Minibinder design against a Thermoactinomycetaceae ferredoxin

Target ferredoxin sequence: MRKKQLTVGSLLPGTKGEPAAKSEQTINLSTSRTTTKHKMTSQPFIKVKQHDRIFTLTPHSGKTMLEAALSQNQLIDYKCRKGNCGKCKVRVMEGSELISSPTSKELGKLKKELAEGYRLACQTIIN

Starting binder sequence: SEYENLANPKLRYIYRKVPEKFAKYYKIVYPIVRRENPGLTEEEIQEAVAYLLEEILKDELNS

Computed backbone of the complex, before any changes:
Amino acid sequence: MRKKQLTVGSLLPGTKGEPAAKSEQTINLSTSRTTTKHKMTSQPFIKVKQHDRIFTLTPHSGKTMLEAALSQNQLIDYKCRKGNCGKCKVRVMEGSELISSPTSKELGKLKKELAEGYRLACQTIIN
Amino acid sequence: SEYENLANPKLRYIYRKVPEKFAKYYKIVYPIVRRENPGLTEEEIQEAVAYLLEEILKDELNS
Repeated sequence: MRKKQLTVGSLLPGTKGEPAAKSEQTINLSTSRTTTKHKMTSQPFIKVKQHDRIFTLTPHSGKTMLEAALSQNQLIDYKCRKGNCGKCKVRVMEGSELISSPTSKELGKLKKELAEGYRLACQTIIN
Repeated sequence: SEYENLANPKLRYIYRKVPEKFAKYYKIVYPIVRRENPGLTEEEIQEAVAYLLEEILKDELNS
């Protein structure tokens, strides 16, 4: 028969909890700034691959994927920023629901690759 | 399938030649063309889609 588990630490939370106060404040500040990579927070992110590099972006609504990436030091390759050169091509691995629908410019440049999850980072708007 | 009854004869032709690839790319191309050309009729939309799919699938159609 299972019985309620009581320990001395549980009965005296104020006595045992003094170091936790500093840790909780530190964790809260760290959580608000650093937990975007951990799945425990459920915070939205966009993951893309270019060549052999993986980039993880916080979705900045209203920006292009390229603008958001560069502002976050995710140095995706690019050239023209106008959708003409194709240098900003990335494959969207996660977060496709957080970005705009493909454009005719992307269709013209990417063709079949659109079906494989490729997008032009300079033409993709974060919702 | 629903693609056998498309009004545009070039779309029916592409479907008959490469049915699996047609279904895959039509579902991508049609919404883009429709969305970016709100003033076109369905007939005009299907003609534009046919042109684009013929270009996209030209290797498959030429073999």

All structures and binding effects described here were computed, not measured.

1. E36Q was predicted to be a large loss for binding. In the starting design, E36 on the binder's second helix lay against target T103 and S104 and hydrogen-bonded to S104, including its backbone. The mutant could not be placed reliably on the target. Glutamine keeps the length of glutamate but loses the charge and trades an acceptor oxygen for a donor group, so the S104 site probably needed the carboxylate. The starting design remained the incumbent.

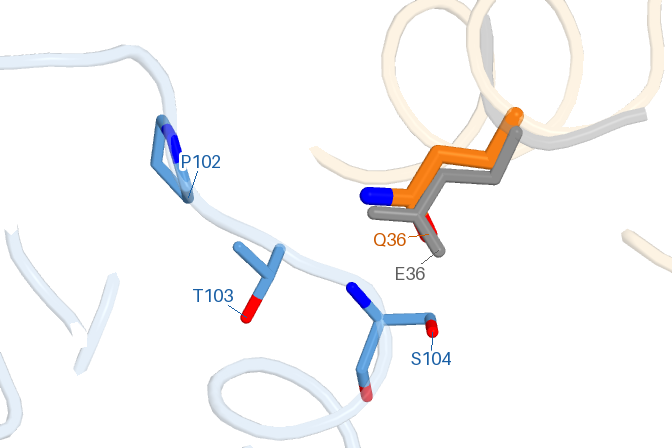
E36Q overlaid on the earlier design's pose beside target P102, T103 and S104, with the old side chain gray, the new one orange and target residues blue. Dashes in these pictures mark polar contacts in a single prediction; some don't hold up in repeat predictions, and the text doesn't count them.

2. For Y25F+E60Q, predicted affinity was severely compromised. Binder Y25, on helix 2, had rested on target K112 and A115, while binder E60, on helix 3, had formed a salt bridge with the same lysine. The changes removed the tyrosine hydroxyl and the acid's charge, and no dependable binding mode emerged. Loss of the salt bridge was a plausible cause, but the paired changes could not be judged separately. Neither was kept.

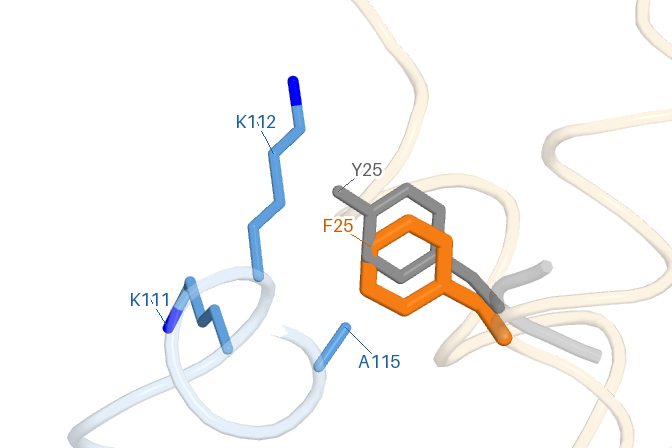
Y25F with target K111, K112 and A115.

3. Carrying L57N, the modelled complex appeared much less stable than the incumbent. L57, on binder helix 3, had only grazed target K112, yet the mutant had no well-defined position on the target. So slight a contact did not explain the result. A polar residue that is poorly suited to helices may have disturbed the binder's own packing, and leucine stayed.

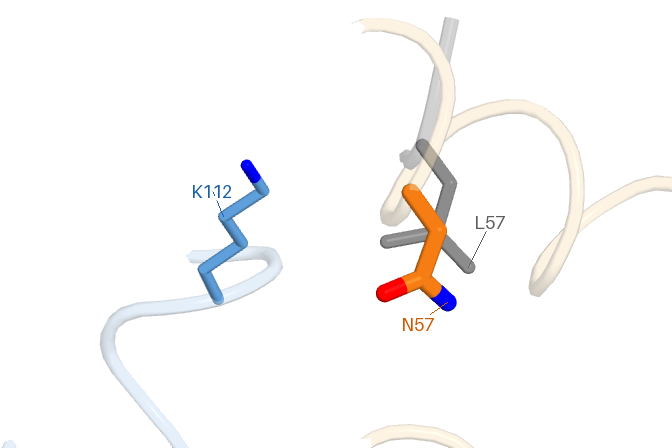
L57N with target K112.

4. After K27P, the binder was expected to gain affinity over the incumbent. Position 27, in binder helix 2, made no persistent contact with the target as either lysine or proline, so the contacts offered no explanation. Proline restricts the backbone and can bend a helix, which might have adjusted the neighboring interface residues. The change also removed a positive charge from a binder facing a lysine-bearing patch. The K27P mutant became the incumbent.

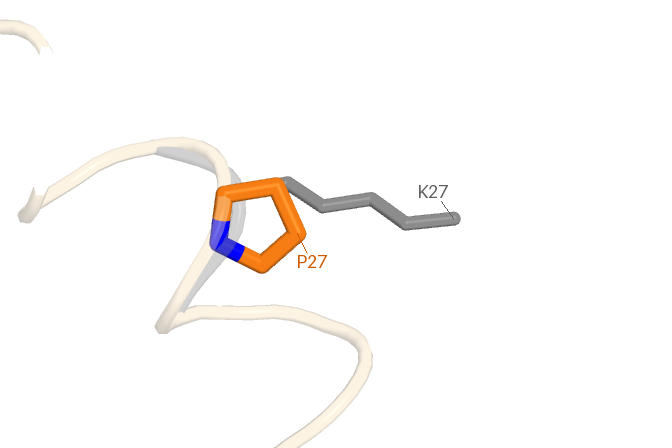
K27P, with no target residue near enough to be drawn.

5. E36Q, now made on the K27P background, was predicted to be strongly affinity-lowering. Binder E36 had again supplied packing on target T103 and S104 and hydrogen bonding to S104, and with glutamine the complex was again uncertain. Seeing this on both backgrounds strengthened the inference that the site wanted a charged acceptor, since a backbone NH and a serine hydroxyl are both good partners for a carboxylate. E36 was retained.

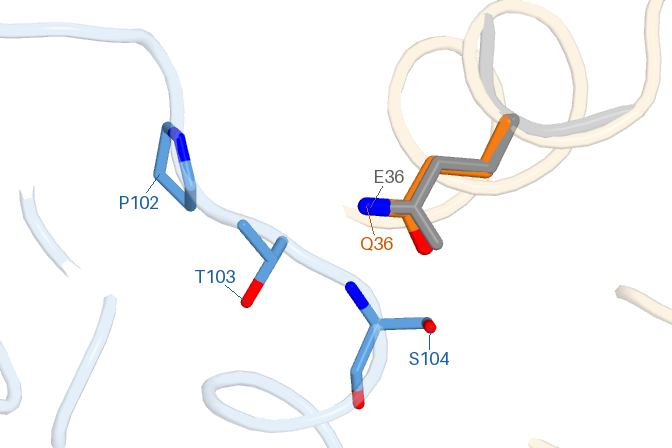
E36Q superimposed on the earlier design's pose, with target P102, T103 and S104.

6. V29E was a major loss for predicted binding. V29, on binder helix 2, had packed against target L107, a simple meeting of nonpolar side chains. No credible arrangement of the complex was found with glutamate there. The longer, charged side chain would probably have had to shed water against a leucine that offered no polar partner in return. The incumbent stood.

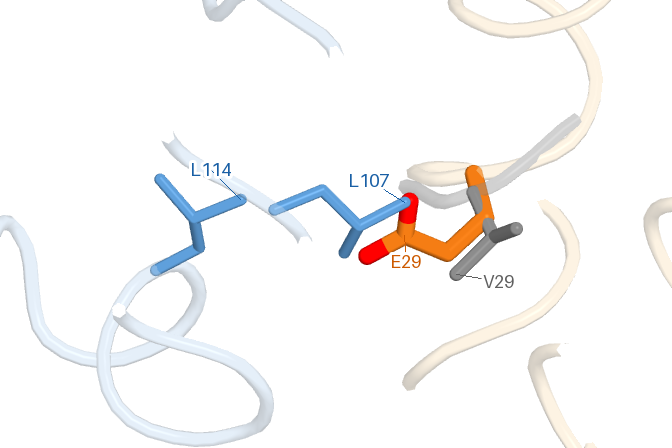
V29E laid onto the earlier design's pose, with target L107 and L114.

7. With Y25L, computed affinity was essentially unaltered. Leucine covered target K112 and A115 as the tyrosine had, suggesting that this spot needed neither an aromatic ring nor a hydroxyl. The binder did shift: its L57 came to rest on target K112, and its K21 moved near that lysine's like charge. Binder K24 lost its salt bridge to target E116, and binder E36 lost both its packing on T103 and its hydrogen bond to the S104 backbone. With no net advantage, the change was not adopted in this round.

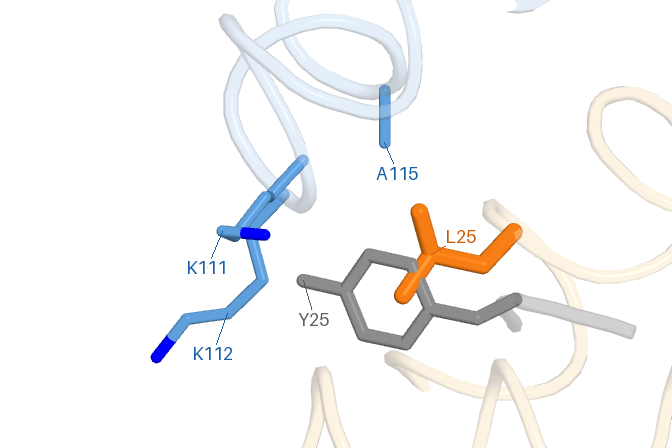
Y25L with target K111, K112 and A115.

8. Carrying V29L+I56F, the complex was modelled as far less stable than the incumbent. Binder V29 had sat on target L107, and I56, on binder helix 3, had sat on target K111 and K112. Both replacements were hydrophobic but larger, and the mutant found no convincing fit. Crowding at a closely packed interface was a reasonable guess, although either change could have been responsible. Both were discarded.

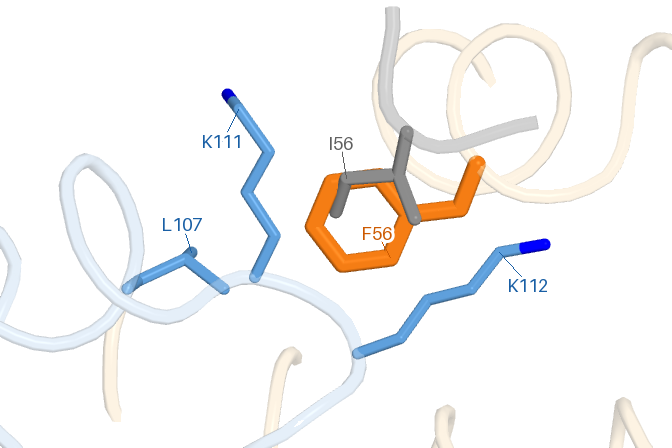
I56F with target L107, K111 and K112.

9. After R35Y, the binder was predicted to show parity in affinity with the incumbent. R35, on binder helix 2, had hydrogen-bonded to the backbone of target P102, whereas tyrosine made no lasting contact with the target. The binder moved, bringing its K24 against target A115 and taking its I56 off target K111. The arginine's hydrogen bond thus seemed dispensable, or at least replaceable by packing elsewhere. The incumbent kept R35.

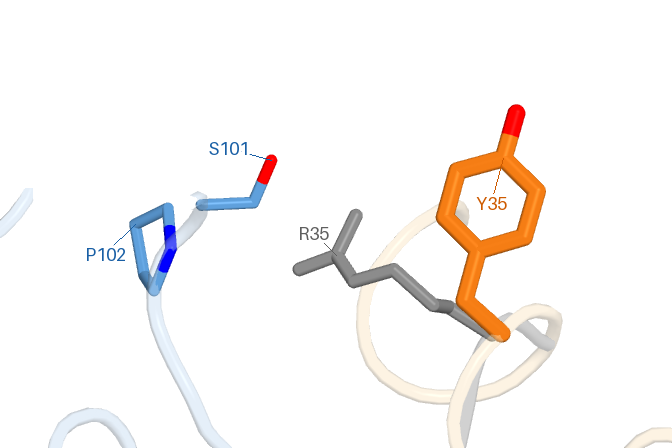
R35Y with target S101 and P102.

10. V29D was computed to be sharply affinity-lowering. Where binder V29 had packed on target L107, aspartate left the complex without a trustworthy structure. Aspartate is close to valine in size, so the extra length of glutamate was unlikely to have been the whole problem in mutant 6. A negative charge against the target's leucine was the likelier shared cause, and valine stayed.

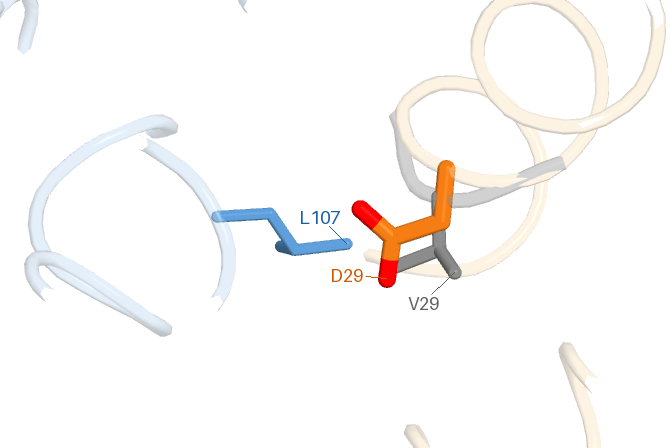
V29D overlaid on the earlier design's pose, with target L107.

11. P31D was a predicted gain for binding. P31, in binder helix 2, had made no regular contact with the target, and the aspartate only brushed target S101. Most differences arose elsewhere as the binder resettled. Its K24 packed on target A115, its R35 packed on target S101, and its loop residue N37 hydrogen-bonded to the backbone of target T7. Meanwhile binder E36 came off T103 and binder I56 came off K111.

Replacing proline restored a backbone NH to the helix, so the benefit may have come more from helix geometry and the new placement than from the aspartate's own contact. The mutant, carrying K27P+P31D, became the incumbent.

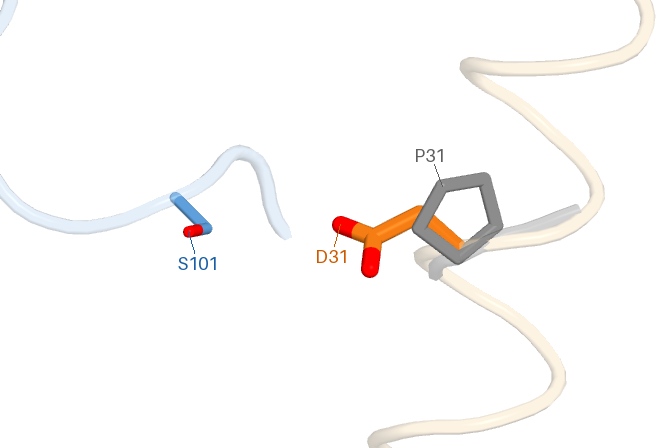
P31D beside target S101, with the old binder laid onto the new pose.

12. For E60Y, expected affinity was heavily compromised. Tyrosine still packed on target K112, but the salt bridge made by binder E60 was gone. The binder shifted so that its Y25 hydrogen-bonded to the K112 backbone, while its N37 lost both packing and hydrogen bonding with target T7. Packing on the lysine was apparently a poor substitute for pairing with its charge, a reading also consistent with mutant 2. The change was dropped.

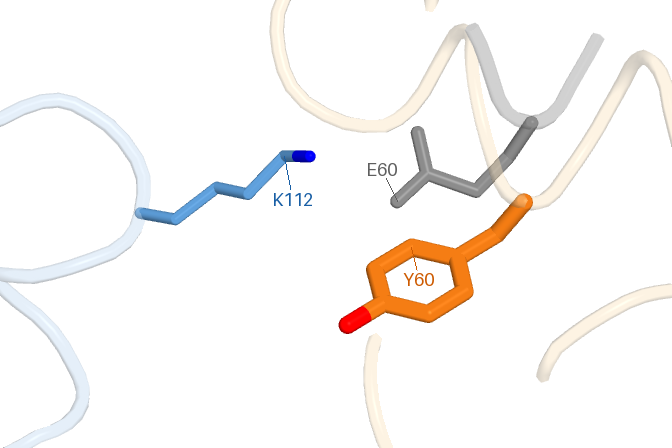
E60Y with target K112.

13. Carrying N37Q+I56Y, the predicted complex appeared far less stable than the incumbent. N37, in a binder loop, had lain against target L6 and T7 and hydrogen-bonded to the T7 backbone. Binder I56 had packed on target L107 and K112. With both side chains enlarged, the binder's placement became uncertain. As in mutant 8, an aromatic ring at 56 may have been too bulky, but it came with a second change each time, and the longer amide at 37 could also have mattered. The incumbent was unchanged.

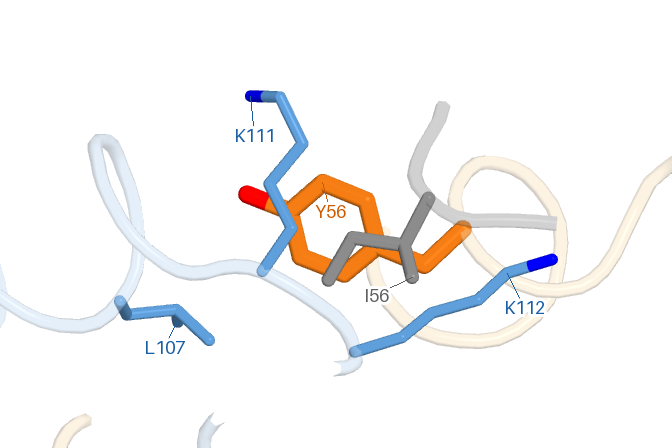
I56Y with target L107, K111 and K112.

14. After Y25L+E60D, the binder was predicted to gain affinity over the incumbent. L25 preserved the packing on target K112 and A115, and D60 preserved the salt bridge to K112 with a shorter side chain. As the binder shifted, its I56 regained target K111 and its L57 packed on K112. Binder K24 left target A115, and binder N37 no longer packed on target T7.

The smaller side chains may have let helix 3 settle more closely around K112. Y25L alone had been neutral on an earlier background and E60D was not tested alone, so the credit belonged to the pair. Both changes joined K27P and P31D in the new incumbent.

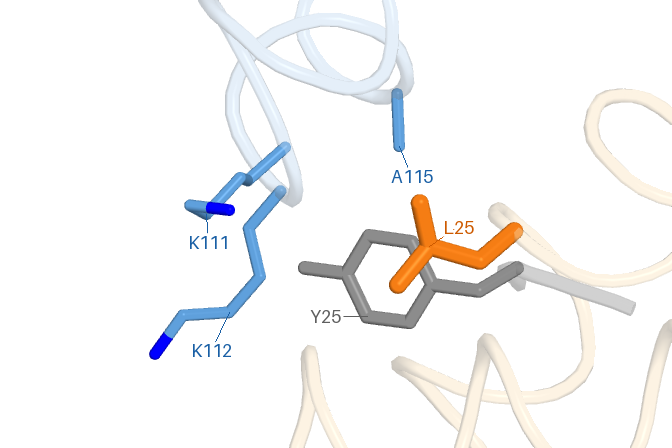
Y25L, the helix 2 change of this pair, with target K111, K112 and A115.

15. L25R+I32N was predicted to be strongly affinity-lowering. Binder L25 had covered target K112 and A115, and I32, on binder helix 2, had nestled against target P102, T103, S104 and L107. The mutant lacked a reliable binding mode. Arginine would have brought a positive charge next to K112, and asparagine would have put a polar amide into a broad packing site. Either could have accounted for the loss, and neither was carried forward.

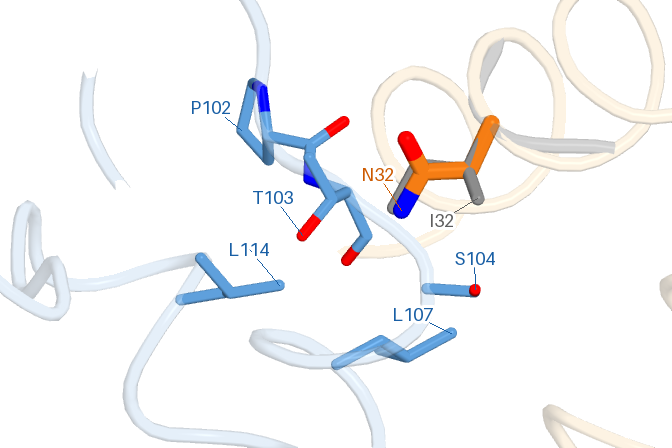
I32N superimposed on the earlier design's pose, with target P102, T103, S104, L107 and L114.

16. I32R was a large loss for computed binding. This time position 32 changed alone, and giving up the isoleucine's fit against target P102, T103, S104 and L107 was enough to leave the complex poorly defined. The site probably favored a compact nonpolar side chain, which neither the long, charged arginine nor the earlier asparagine provided. I32 stayed.

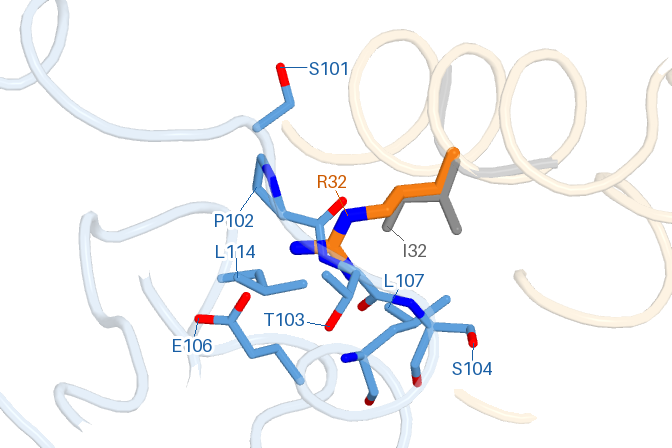
I32R laid onto the earlier design's pose, with target S101, P102, T103, S104, E106, L107 and L114.

17. For L25P+V29K, predicted affinity was badly compromised. Binder L25 had packed on target K112 and A115, and binder V29 on target L107, but the mutant could not be positioned with any certainty. Proline may have distorted helix 2 at a residue that faced the target, unlike position 27. Lysine placed a charge by L107, as the acids at 29 had done. The individual effects were unresolved, and the incumbent stood.

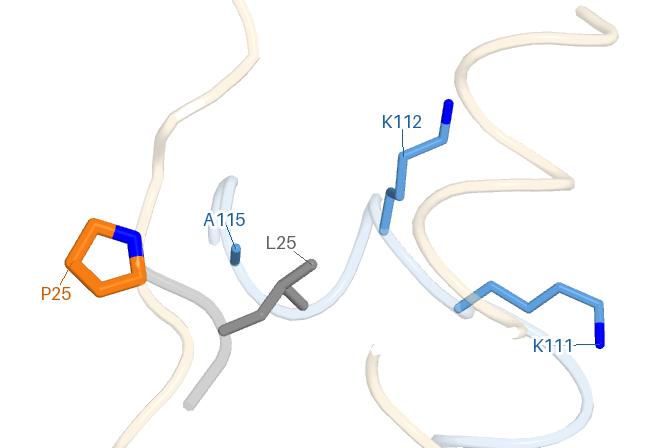
L25P overlaid on the earlier design's pose, with target K111, K112 and A115.

18. Carrying V29S, the modelled complex appeared about as stable as the incumbent. Serine only skimmed target L107, where valine had packed against it, and binder R35 lost its packing on target S101. Close hydrophobic contact at 29 therefore seemed not to be essential. Taken with the other mutants there, this suggested that being small and uncharged mattered more. The incumbent kept valine.

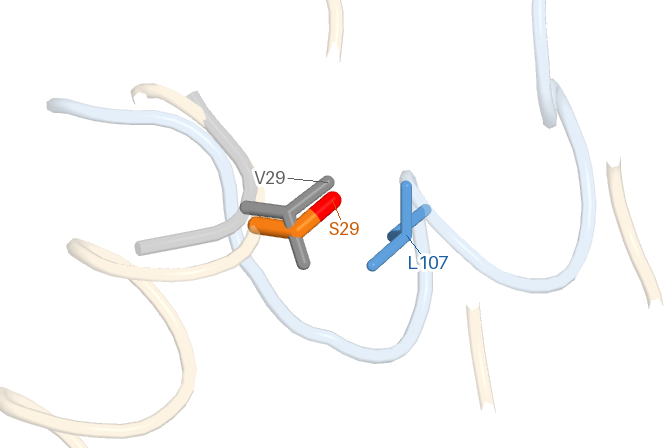
V29S with target L107.

The best design overall was mutant 14, which differed from the start by Y25L+K27P+P31D+E60D. It was predicted to bind far better than the starting design, and its interface was modelled with confidence.

Final binder sequence: SEYENLANPKLRYIYRKVPEKFAKLYPIVYDIVRRENPGLTEEEIQEAVAYLLEEILKDDLNS

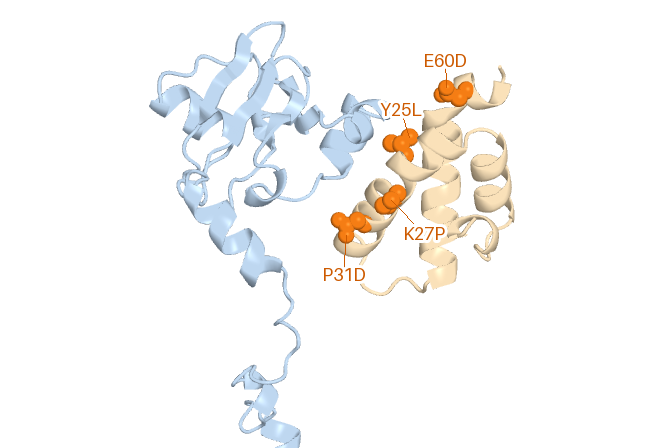
The whole final complex, with the target pale blue, the binder pale orange and the side chains that differ from the start shown as orange spheres.

The predictions favored a binder that covered target residues S101 to E116 with compact nonpolar side chains and placed an acid at each of two polar sites. On helix 2, I32 packed against target P102 to S104 and L107, I28 covered L114 and A115, and leucine or tyrosine at 25 covered K112 and A115. Position 29, facing L107, suited a small uncharged residue, valine or serine. On helix 3, I56 lay against L107, K111 and K112, with L57 also on K112. The acids were E36, hydrogen-bonded to target S104, and aspartate or glutamate at 60, paired with target K112.

The edges looked more forgiving. Binder K24's salt bridge to target E116 and R35's hydrogen bond to the P102 backbone were each lost in a mutant of unchanged predicted affinity, and the final design tolerated binder K21 near the like charge of K112. Proline at 27 and aspartate at 31 were favored despite little or no direct contact.

The predictions argued against removing the negative charge at 36 or 60, placing an acid at 29 or arginine at 32, and replacing L57 with asparagine. Aromatic rings at 56, leucine or lysine at 29, asparagine at 32, glutamine at 37, and phenylalanine, arginine or proline at 25 were also suspect, but that evidence came only from paired changes.